# Fitting a helical minibinder to a MarR family regulator

How do you cover a surface where leucines and aromatic rings lie among charged and polar side chains? A binder has to shield the oily parts from water without stranding polar groups or crowding the helices beneath. That is the problem posed by our target, a MarR family transcriptional regulator from Hyphomicrobiales.

Here is the target: MPRALDAEWRSLSFSALILRLILDNPLDDETPQSRLKQIGMMSVLYYMHQGNQRLTLTNIIEVTSLTRGGVTETIDRLVNRKILTEAMVKNSLGRGQAREFKIAPDIFKKLRSLQGG

And here is the starting minibinder, 89 residues long: MEDEEEEEEEEEDEDEDKIVEKILNLLQEIYEVIVELMRKRKLSEEEIHELFKFFWDIIVGLALKNVDFKDVLKEIEDLIEELKKILRS

Co-folded model of the target and the binder:
């Protein structure tokens, strides 16, 4: 069975790109632990994205097993810095609104430029 | 005794932020060293796979789990020193 080295390389490159973006562009009231949580969150979100999972707040909480408050705080920072984009959608039952996110297309553009490195 | 407990709590909080900041900076450096080692073909495919898994496990573990940041910092420091020796060889 061929190795999935290209997929592993892209996953590593994605995490390293996010790490650089967050470290080079700090938000005013961030702590090092807040930055760590954002990097780890994005690594998990990339994994979910590669698995074709929708990035709804409910799915993210379930995958990470973190508190809703902790997930919301970290996600809101990532939306604020434009690494994630957000839309309101109908929930899985179609009866209300749920928060859904996408990894910003600019991030994937930057990631493609790293593929030759 | 109680004074020692109070000092320990305050030092622990400040020490954790400093340790996490060191970890973040070293993770950035480790990625760069891995890229250079790959470019110079100093690692086998198996070694590259194991480094990718280790790097991923550290980032996800640090973010999602209660880990001892001092232990993780030491693991990262040991790894980057090993990789730099390979790069210089």
């Amino acid at each position: 069975m061929p190795r999935a080295l290209d997929a592993e390389w892209r996953s590593l490159s994605f995490s390293a790109l996010i790490l650089r973006l967050i470290l080079d562009n700090p938000l005013d009231d961030e702590t090092p632990q807040s930055r760590l949580k954002q990097i780890g969150m994005m690594s998990v979100l990339y994994y979910m994205h590669q698995g074709n999972q929708r990035l709804t707040l409910t799915n993210i909480i379930e995958v990470t097993s973190l508190t809703r408050g902790g997930v919301t705080e970290t996600i809101d920072r990532l939306v604020n810095r434009k690494i994630l984009t957000e839309a309101m959608v109908k929930n899985s039952l179609g009866r209300g609104q749920a928060r859904e996110f996408k990894i910003a297309p600019d991030i994937f553009k930057k990631l493609r430029s790293l593929q030759g490195g | 005794m109680e004074d020692e407990e109070e000092e320990e709590e305050e030092e622990e909080d400040e020490d954790e932020d400093k340790i996490v900041e060191k970890i973040l900076n070293l993770l950035q450096e480790i990625y760069e060293v891995i890229v250079e080692l790959m470019r110079k073909r100093k690692l086998s495919e198996e070694e590259i796979h194991e480094l990718f898994k280790f790097f991923w496990d550290i980032i996800v573990g640090l973010a999602l789990k209660n880990v001892d940041f001092k232990d993780v910092l030491k693991e990262i420091e040991d790894l980057i020193e090993e990789l730099k020796k390979i790069l210089r060889s």

The binder meets the site mainly through its first two helices, and in each round a script mutates the best design so far. Every structure and binding effect we discuss is computed, not measured.

## 1. Val20His/Leu64Met/Val67Ala

We begin with Val20His/Leu64Met/Val67Ala, and get a predicted loss. Binder positions 20 and 64 keep their partners, and 67 has no steady one before or after. Farther away, the binder's Phe52 lets go of target Leu5 and Trp9, which may outweigh the new contacts formed elsewhere. We keep the starting design.

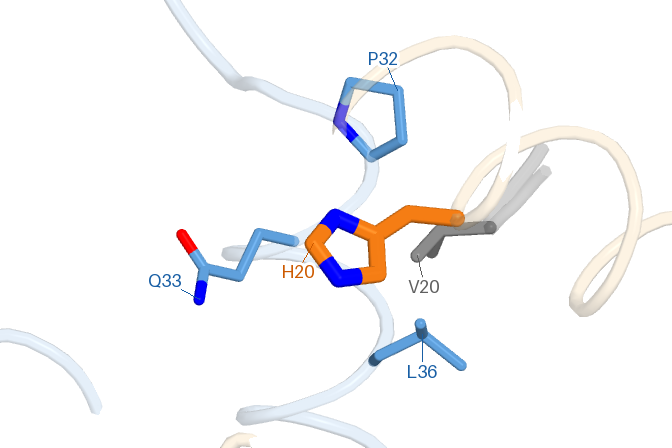
Val20His beside target Pro32, Gln33 and Leu36, with the old side chain gray, the new one orange and target residues blue. Only one of the repeated predictions is pictured each time, with dashes for its possible hydrogen bonds; a bond that most other predictions lack is treated as absent in the text.

## 2. Leu24Val/Leu27Ile/Tyr31His

Leu24Val/Leu27Ile/Tyr31His, all in the first helix, brings a large predicted loss. The shorter Val24 no longer reaches target Leu19 or Pro32, and His31 lacks the tyrosine's contact with target Trp9. The salt bridge from binder Glu32 to target Arg20 also goes. The smaller side chains probably leave hydrophobic surface uncovered, and we carry nothing forward.

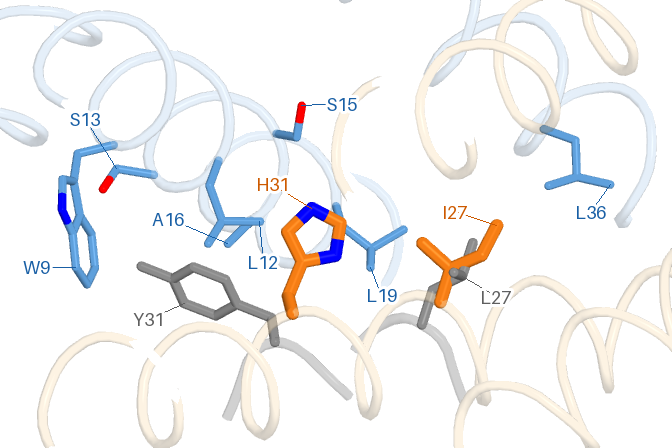
Tyr31His and Leu27Ile, with target residues including Trp9, Leu12, Ala16 and Leu19.

## 3. Ile48Leu/Ile59Leu/Leu62Phe

Ile48Leu/Ile59Leu/Leu62Phe, all in the second helix, brings a predicted gain. Leu48 still rests against target Leu5, Leu59 only grazes the area around target Ile39, and Phe62 gives up target Leu36. Binder Met38 does pick up target Met1, but the contacts offer no clear explanation. This becomes the best design so far.

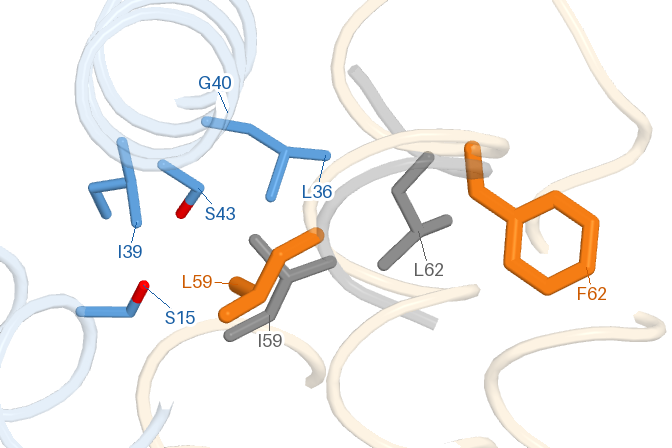
Ile59Leu and Leu62Phe, with target Ser15, Leu36, Ile39, Gly40 and Ser43.

## 4. Glu16Ser

With Glu16Ser, predicted binding is essentially unchanged. The glutamate, on the first helix, makes a hydrogen bond to target Gln33, which the short serine scarcely reaches. That bond seems to be worth little, perhaps because water can replace it. Glu16 stays.

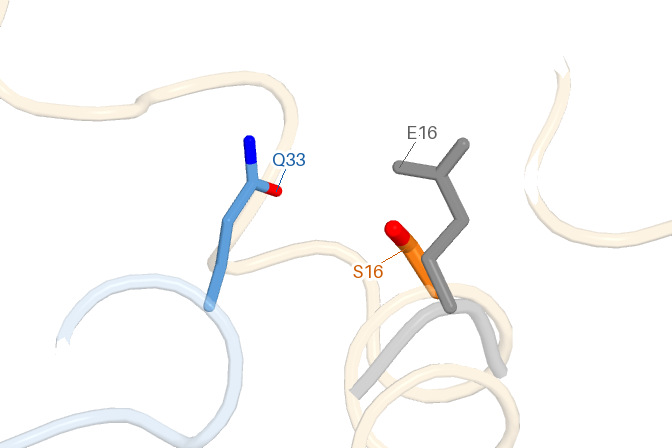
Glu16Ser beside target Gln33.

## 5. Glu16Leu/Tyr31Lys/Met38Gln

For Glu16Leu/Tyr31Lys/Met38Gln, the result is a predicted loss. Leu16 leans on target Gln33 without a hydrogen bond, Lys31 drops target Trp9 and Ser13, and Gln38 drops target Met1. A flexible, charged lysine is plausibly a poor substitute for a ring beside tryptophan, though we cannot assign the blame to it alone. We discard all three.

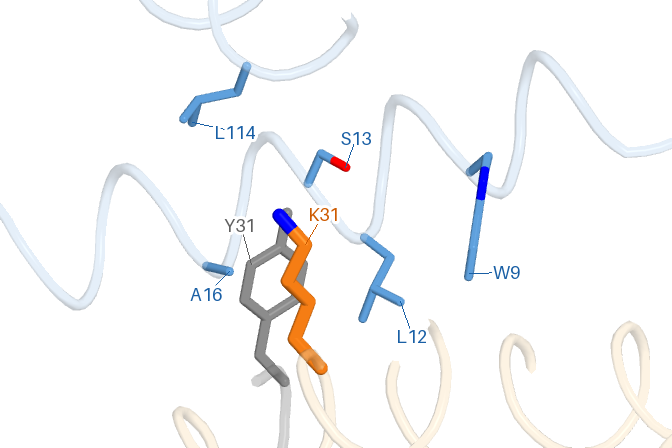
Tyr31Lys, with target residues including Trp9, Leu12, Ser13 and Ala16.

## 6. Leu24Met/Tyr31Lys/Glu32Lys

Next comes Leu24Met/Tyr31Lys/Glu32Lys, and the predicted loss is large. The binder cannot be placed reliably, so we can reason only from the old contacts. Its Tyr31 covered target Trp9 and Leu12, and its Glu32 paired with target Arg20. Removing the ring while putting a positive charge near arginine could hurt twice over. None of this is kept.

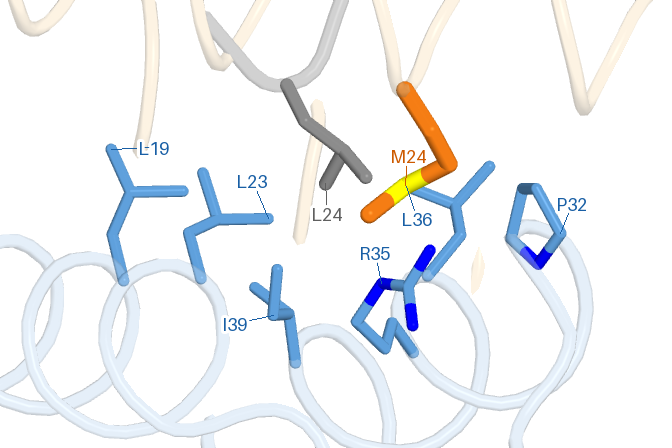
Leu24Met, with target residues including Leu19, Leu23, Pro32 and Leu36.

## 7. Glu21Leu

Glu21Leu leaves the prediction about where it was. Either side chain lies against target Pro32, suggesting that glutamate's carbon stem already supplies what this spot needs. Binder Tyr31 slips off target Leu12 with no evident net cost. We stay with glutamate.

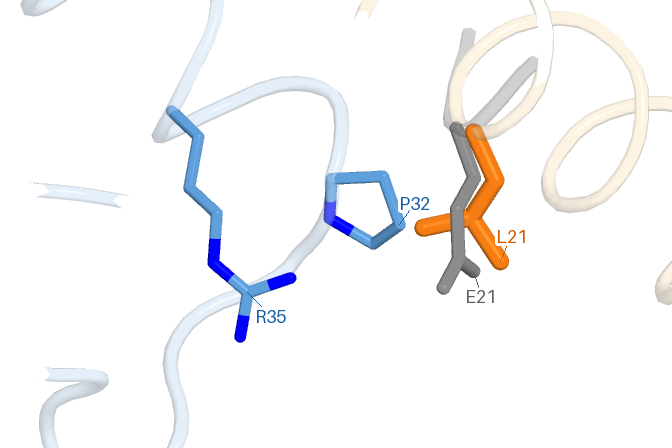
Glu21Leu near target Pro32 and Arg35.

## 8. His49Arg

On the second helix, His49Arg makes no appreciable difference to predicted binding. Arginine keeps the contact with target Leu5 but loses the hydrogen bond to target Glu8. You might expect a salt bridge in its place, yet none appears: opposite charges also need suitable geometry. His49 remains.

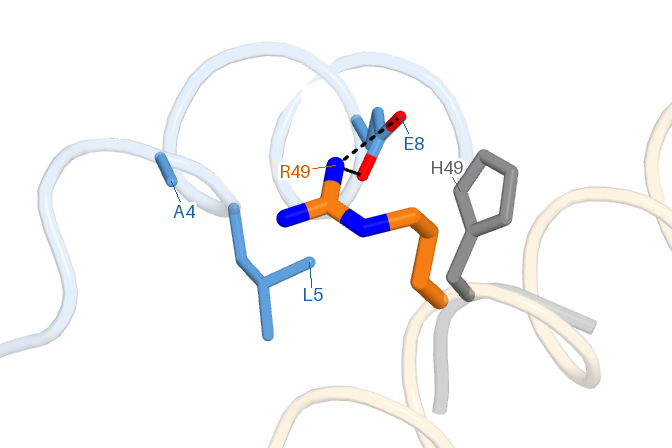
His49Arg with target Ala4, Leu5 and Glu8.

## 9. Glu16Thr

Glu16Thr yields neither a predicted gain nor a loss. Threonine only brushes target Gln33, and the binder's neighbouring Asp17 takes over the hydrogen bond. Taken with the serine result, this suggests a tolerant position at the edge of the interface. The best design so far stands.

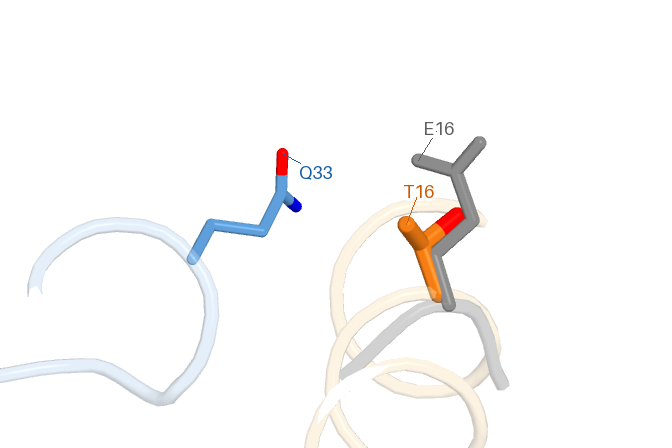
Glu16Thr beside target Gln33.

## 10. Val20His/Leu64Met

Now we try Val20His/Leu64Met, and get a predicted gain. His20 keeps target Pro32, Gln33 and Leu36, while Met64, in a loop, holds target Thr64 but releases Leu66. Binder Ile23 and Leu24 add contacts with target Leu36 and Arg35 respectively, so the first helix may sit more snugly. We carry both mutations forward.

Round 1 included this same pair. Here Val67Ala is absent and the round 3 mutations are present, and either difference could account for the reversal.

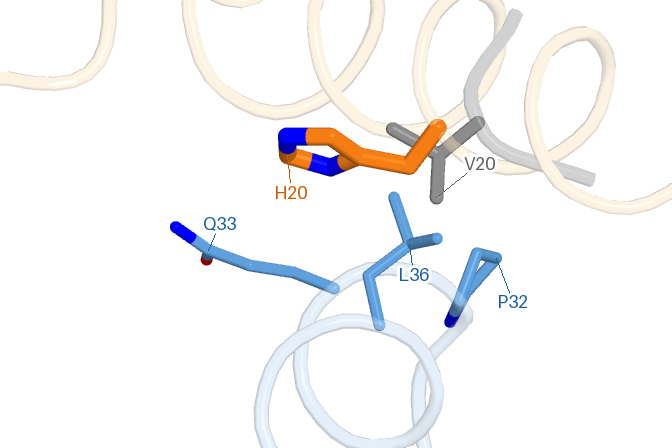
Val20His with target Pro32, Gln33 and Leu36.

## 11. Glu16Leu/Leu59Phe/Ala63Arg

Glu16Leu/Leu59Phe/Ala63Arg produces a large predicted loss and is set aside. No trustworthy arrangement of the complex emerges. Beforehand, binder Ala63 sat against target Gly40, with binder Leu59 close by. Glycine lets another helix approach closely, so the bulkier arginine and phenylalanine may lack room.

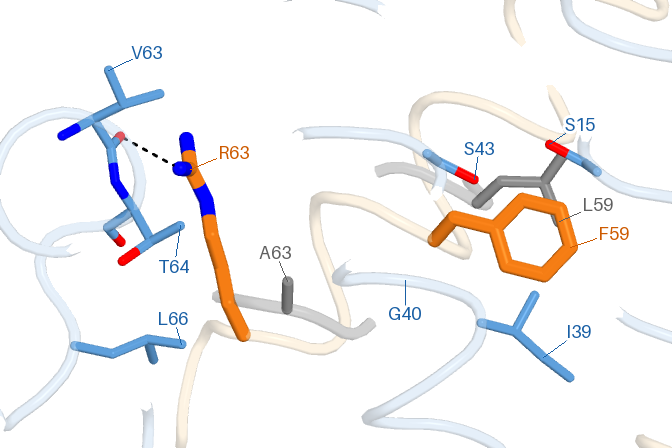
Ala63Arg and Leu59Phe, with target residues including Ile39, Gly40, Ser43 and Thr64.

## 12. Leu27Ile/Leu59Phe/Phe69Val

From Leu27Ile/Leu59Phe/Phe69Val we get a large predicted loss. Locally, Ile27 meets target Leu19, and Phe59 settles onto target Ile39, Gly40 and Ser43. But Val69, on the third helix, loses target Leu36, binder Tyr31 and Phe52 both leave target Trp9, and Phe52 leaves target Leu5 too. Closer packing in one place may disturb the fit in another. We drop the set.

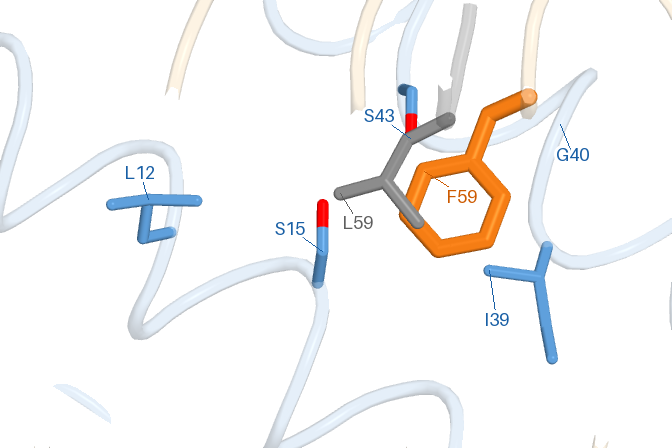
Leu59Phe among target Leu12, Ser15, Ile39, Gly40 and Ser43.

## 13. Trp56Phe/Val60Thr

Trp56Phe/Val60Thr comes out roughly level in predicted binding. On the second helix, Phe56 retains target Ser11, Leu12 and Ser43 and adds Tyr47, while Thr60 retains target Val44 and adds Ser43. A smaller ring and a polar side chain shaped like valine seem able to do the same job together. Neither is adopted.

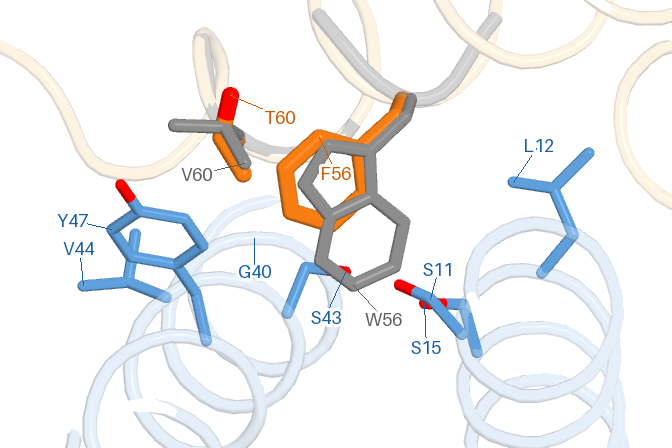
Trp56Phe and Val60Thr, with target residues including Leu12, Ser43, Val44 and Tyr47.

## 14. His20Tyr/Tyr31Val/Val60Thr

His20Tyr/Tyr31Val/Val60Thr leads to a predicted loss. Tyr20 adds a hydrogen bond to target Gln33, and Thr60 stays on target Val44. Val31, however, reaches only target Ala16, abandoning Trp9 and Ser13. The missing ring may cost more than the new bond returns, and we keep the best design so far.

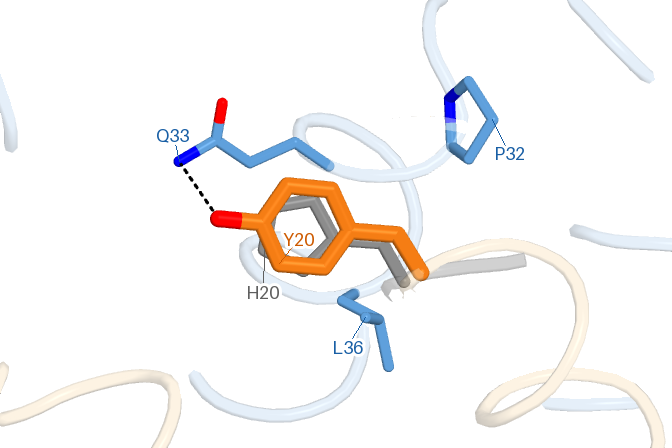
His20Tyr with target Pro32, Gln33 and Leu36.

## 15. Ile34Val/Glu45Lys/Phe62Trp

With Ile34Val/Glu45Lys/Phe62Trp, we see a large predicted loss. Val34 makes only light contact, and Lys45 loses target Pro2. Phe62 has by now settled against target Leu36, whereas the larger tryptophan finds no lasting partner. Binder Tyr31 and Phe52 again come off target Trp9, which suggests a shift across the interface. These mutations go no further.

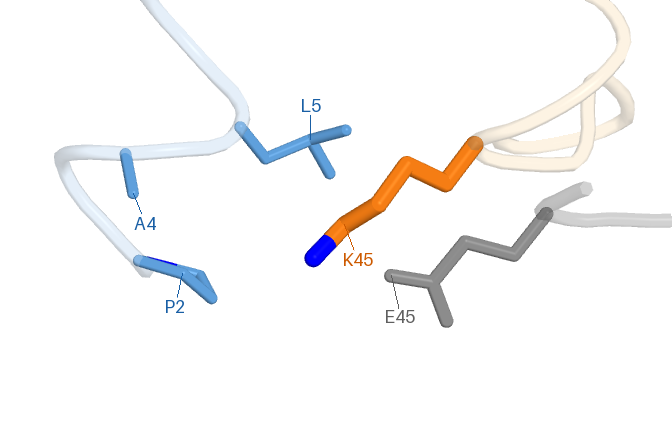
Glu45Lys near target Pro2, Ala4 and Leu5.

## 16. Leu24Tyr/Trp56Gln/Ala63Tyr

The outcome of Leu24Tyr/Trp56Gln/Ala63Tyr is a large predicted loss. The modelled complex is too uncertain to read. Tyrosines might crowd target Pro32 and Leu36 from position 24, and target Gly40 from position 63, while glutamine removes a ring that covered target Leu12. We cannot separate these possibilities, and all three mutations are dropped.

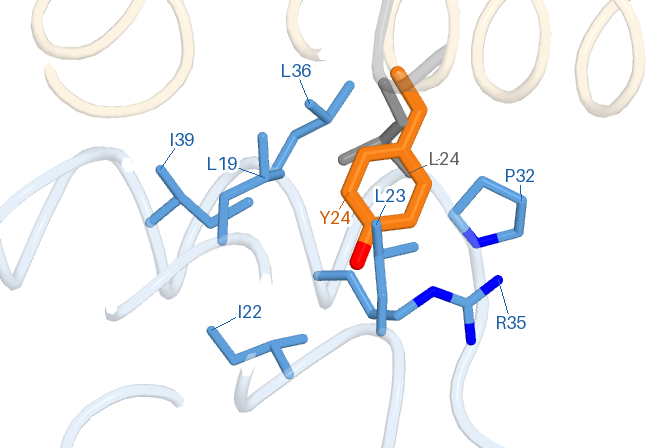
Leu24Tyr, with target residues including Leu23, Pro32, Arg35 and Leu36.

## 17. Asp17Phe/His49Trp

Asp17Phe/His49Trp gives a large predicted loss. Phe17 makes firmer contact with target Pro32, but Trp49 loses target Leu5 and the hydrogen bond to target Glu8. Arginine lost that bond harmlessly in round 8, so a likelier cause is the accompanying departure of binder Tyr31 and Phe52 from target Trp9. We keep neither mutation.

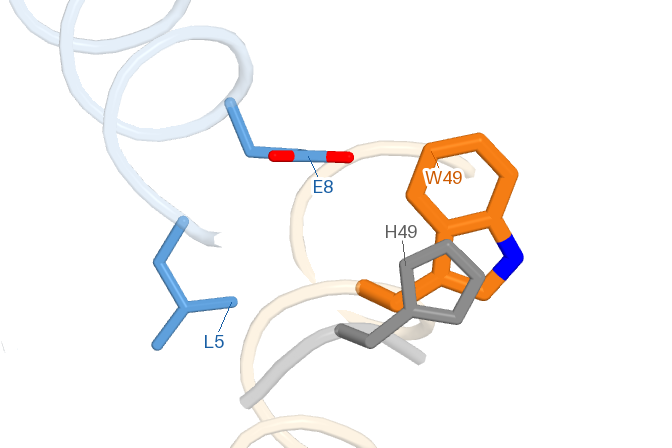
His49Trp with target Leu5 and Glu8.

## 18. Leu27Ile

Leu27Ile on its own gives a predicted gain. The side chain hardly meets the target: leucine skims Leu19 and Leu36, isoleucine only Leu19. But one helical turn away, binder Tyr31 regains target Leu12 and forms hydrogen bonds to the target backbone at Leu12 and Ala16. Moving the side chain's branch point seems to help seat that tyrosine. We keep the mutation, which showed no such promise in combination in rounds 2 and 12.

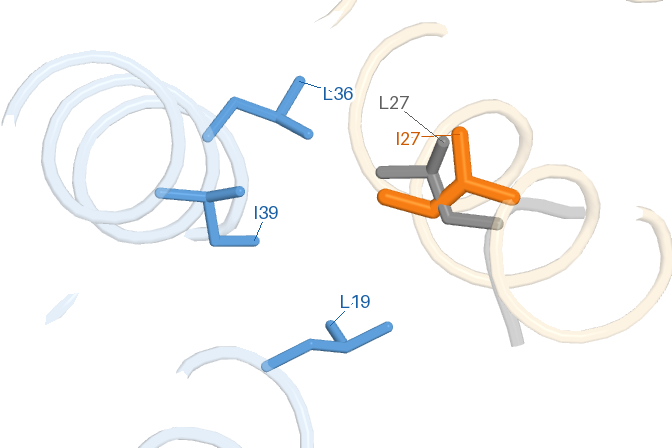
Leu27Ile with target Leu19, Leu36 and Ile39.

## The resulting design

The best design overall carries Val20His/Leu27Ile/Ile48Leu/Ile59Leu/Leu62Phe/Leu64Met. It shows a large predicted gain over the start, and its interface is modelled with confidence.

Its sequence is: MEDEEEEEEEEEDEDEDKIHEKILNLIQEIYEVIVELMRKRKLSEEELHELFKFFWDILVGFAMKNVDFKDVLKEIEDLIEELKKILRS

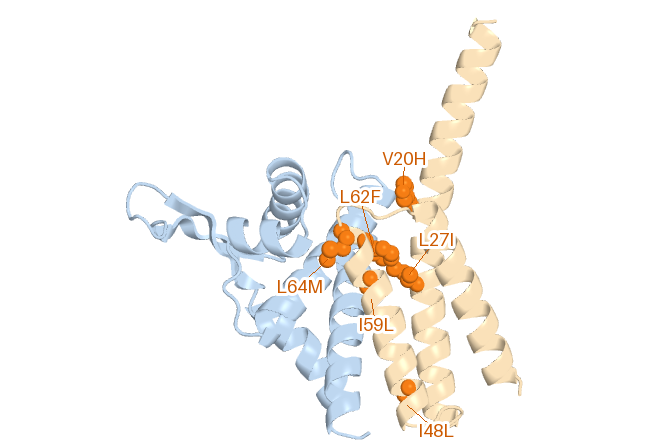
The whole final complex, with the target pale blue, the binder pale orange and side chains that differ from the start as orange spheres.

## What this target wants from a binder

The predictions favor aromatic cover for target Leu5, Trp9 and Leu12. Binder Tyr31 and Phe52 supply it, supported by hydrophobic side chains at 34, 35, 38, 48 and 55. Tyrosine suits position 31 because it offers both a ring and a hydroxyl, and isoleucine at 27 appears to help position it. Every round that replaces Tyr31 shows a predicted loss, although other mutations always come along.

Around target Pro32 and Leu36, the favored design places His20, Ile23, Leu24, Phe62 and Phe69, with Met64 in the loop reaching target Thr64. Between the two patches, the predictions favor a small residue at binder position 63, opposite target Gly40, along with leucine at 59 and a ring at 56, where tryptophan or phenylalanine can serve. These preferences rest on grouped mutations, so hold them loosely.

The single substitutions at binder positions 16 and 21 change little, as does arginine at 49. What the predictions discourage are combinations that put phenylalanine at 59, a bulky residue at 63, or tryptophan at 49 or 62. Above all, be wary of a new local contact that comes at the price of pulling the binder's Tyr31 and Phe52 away from the target's Trp9.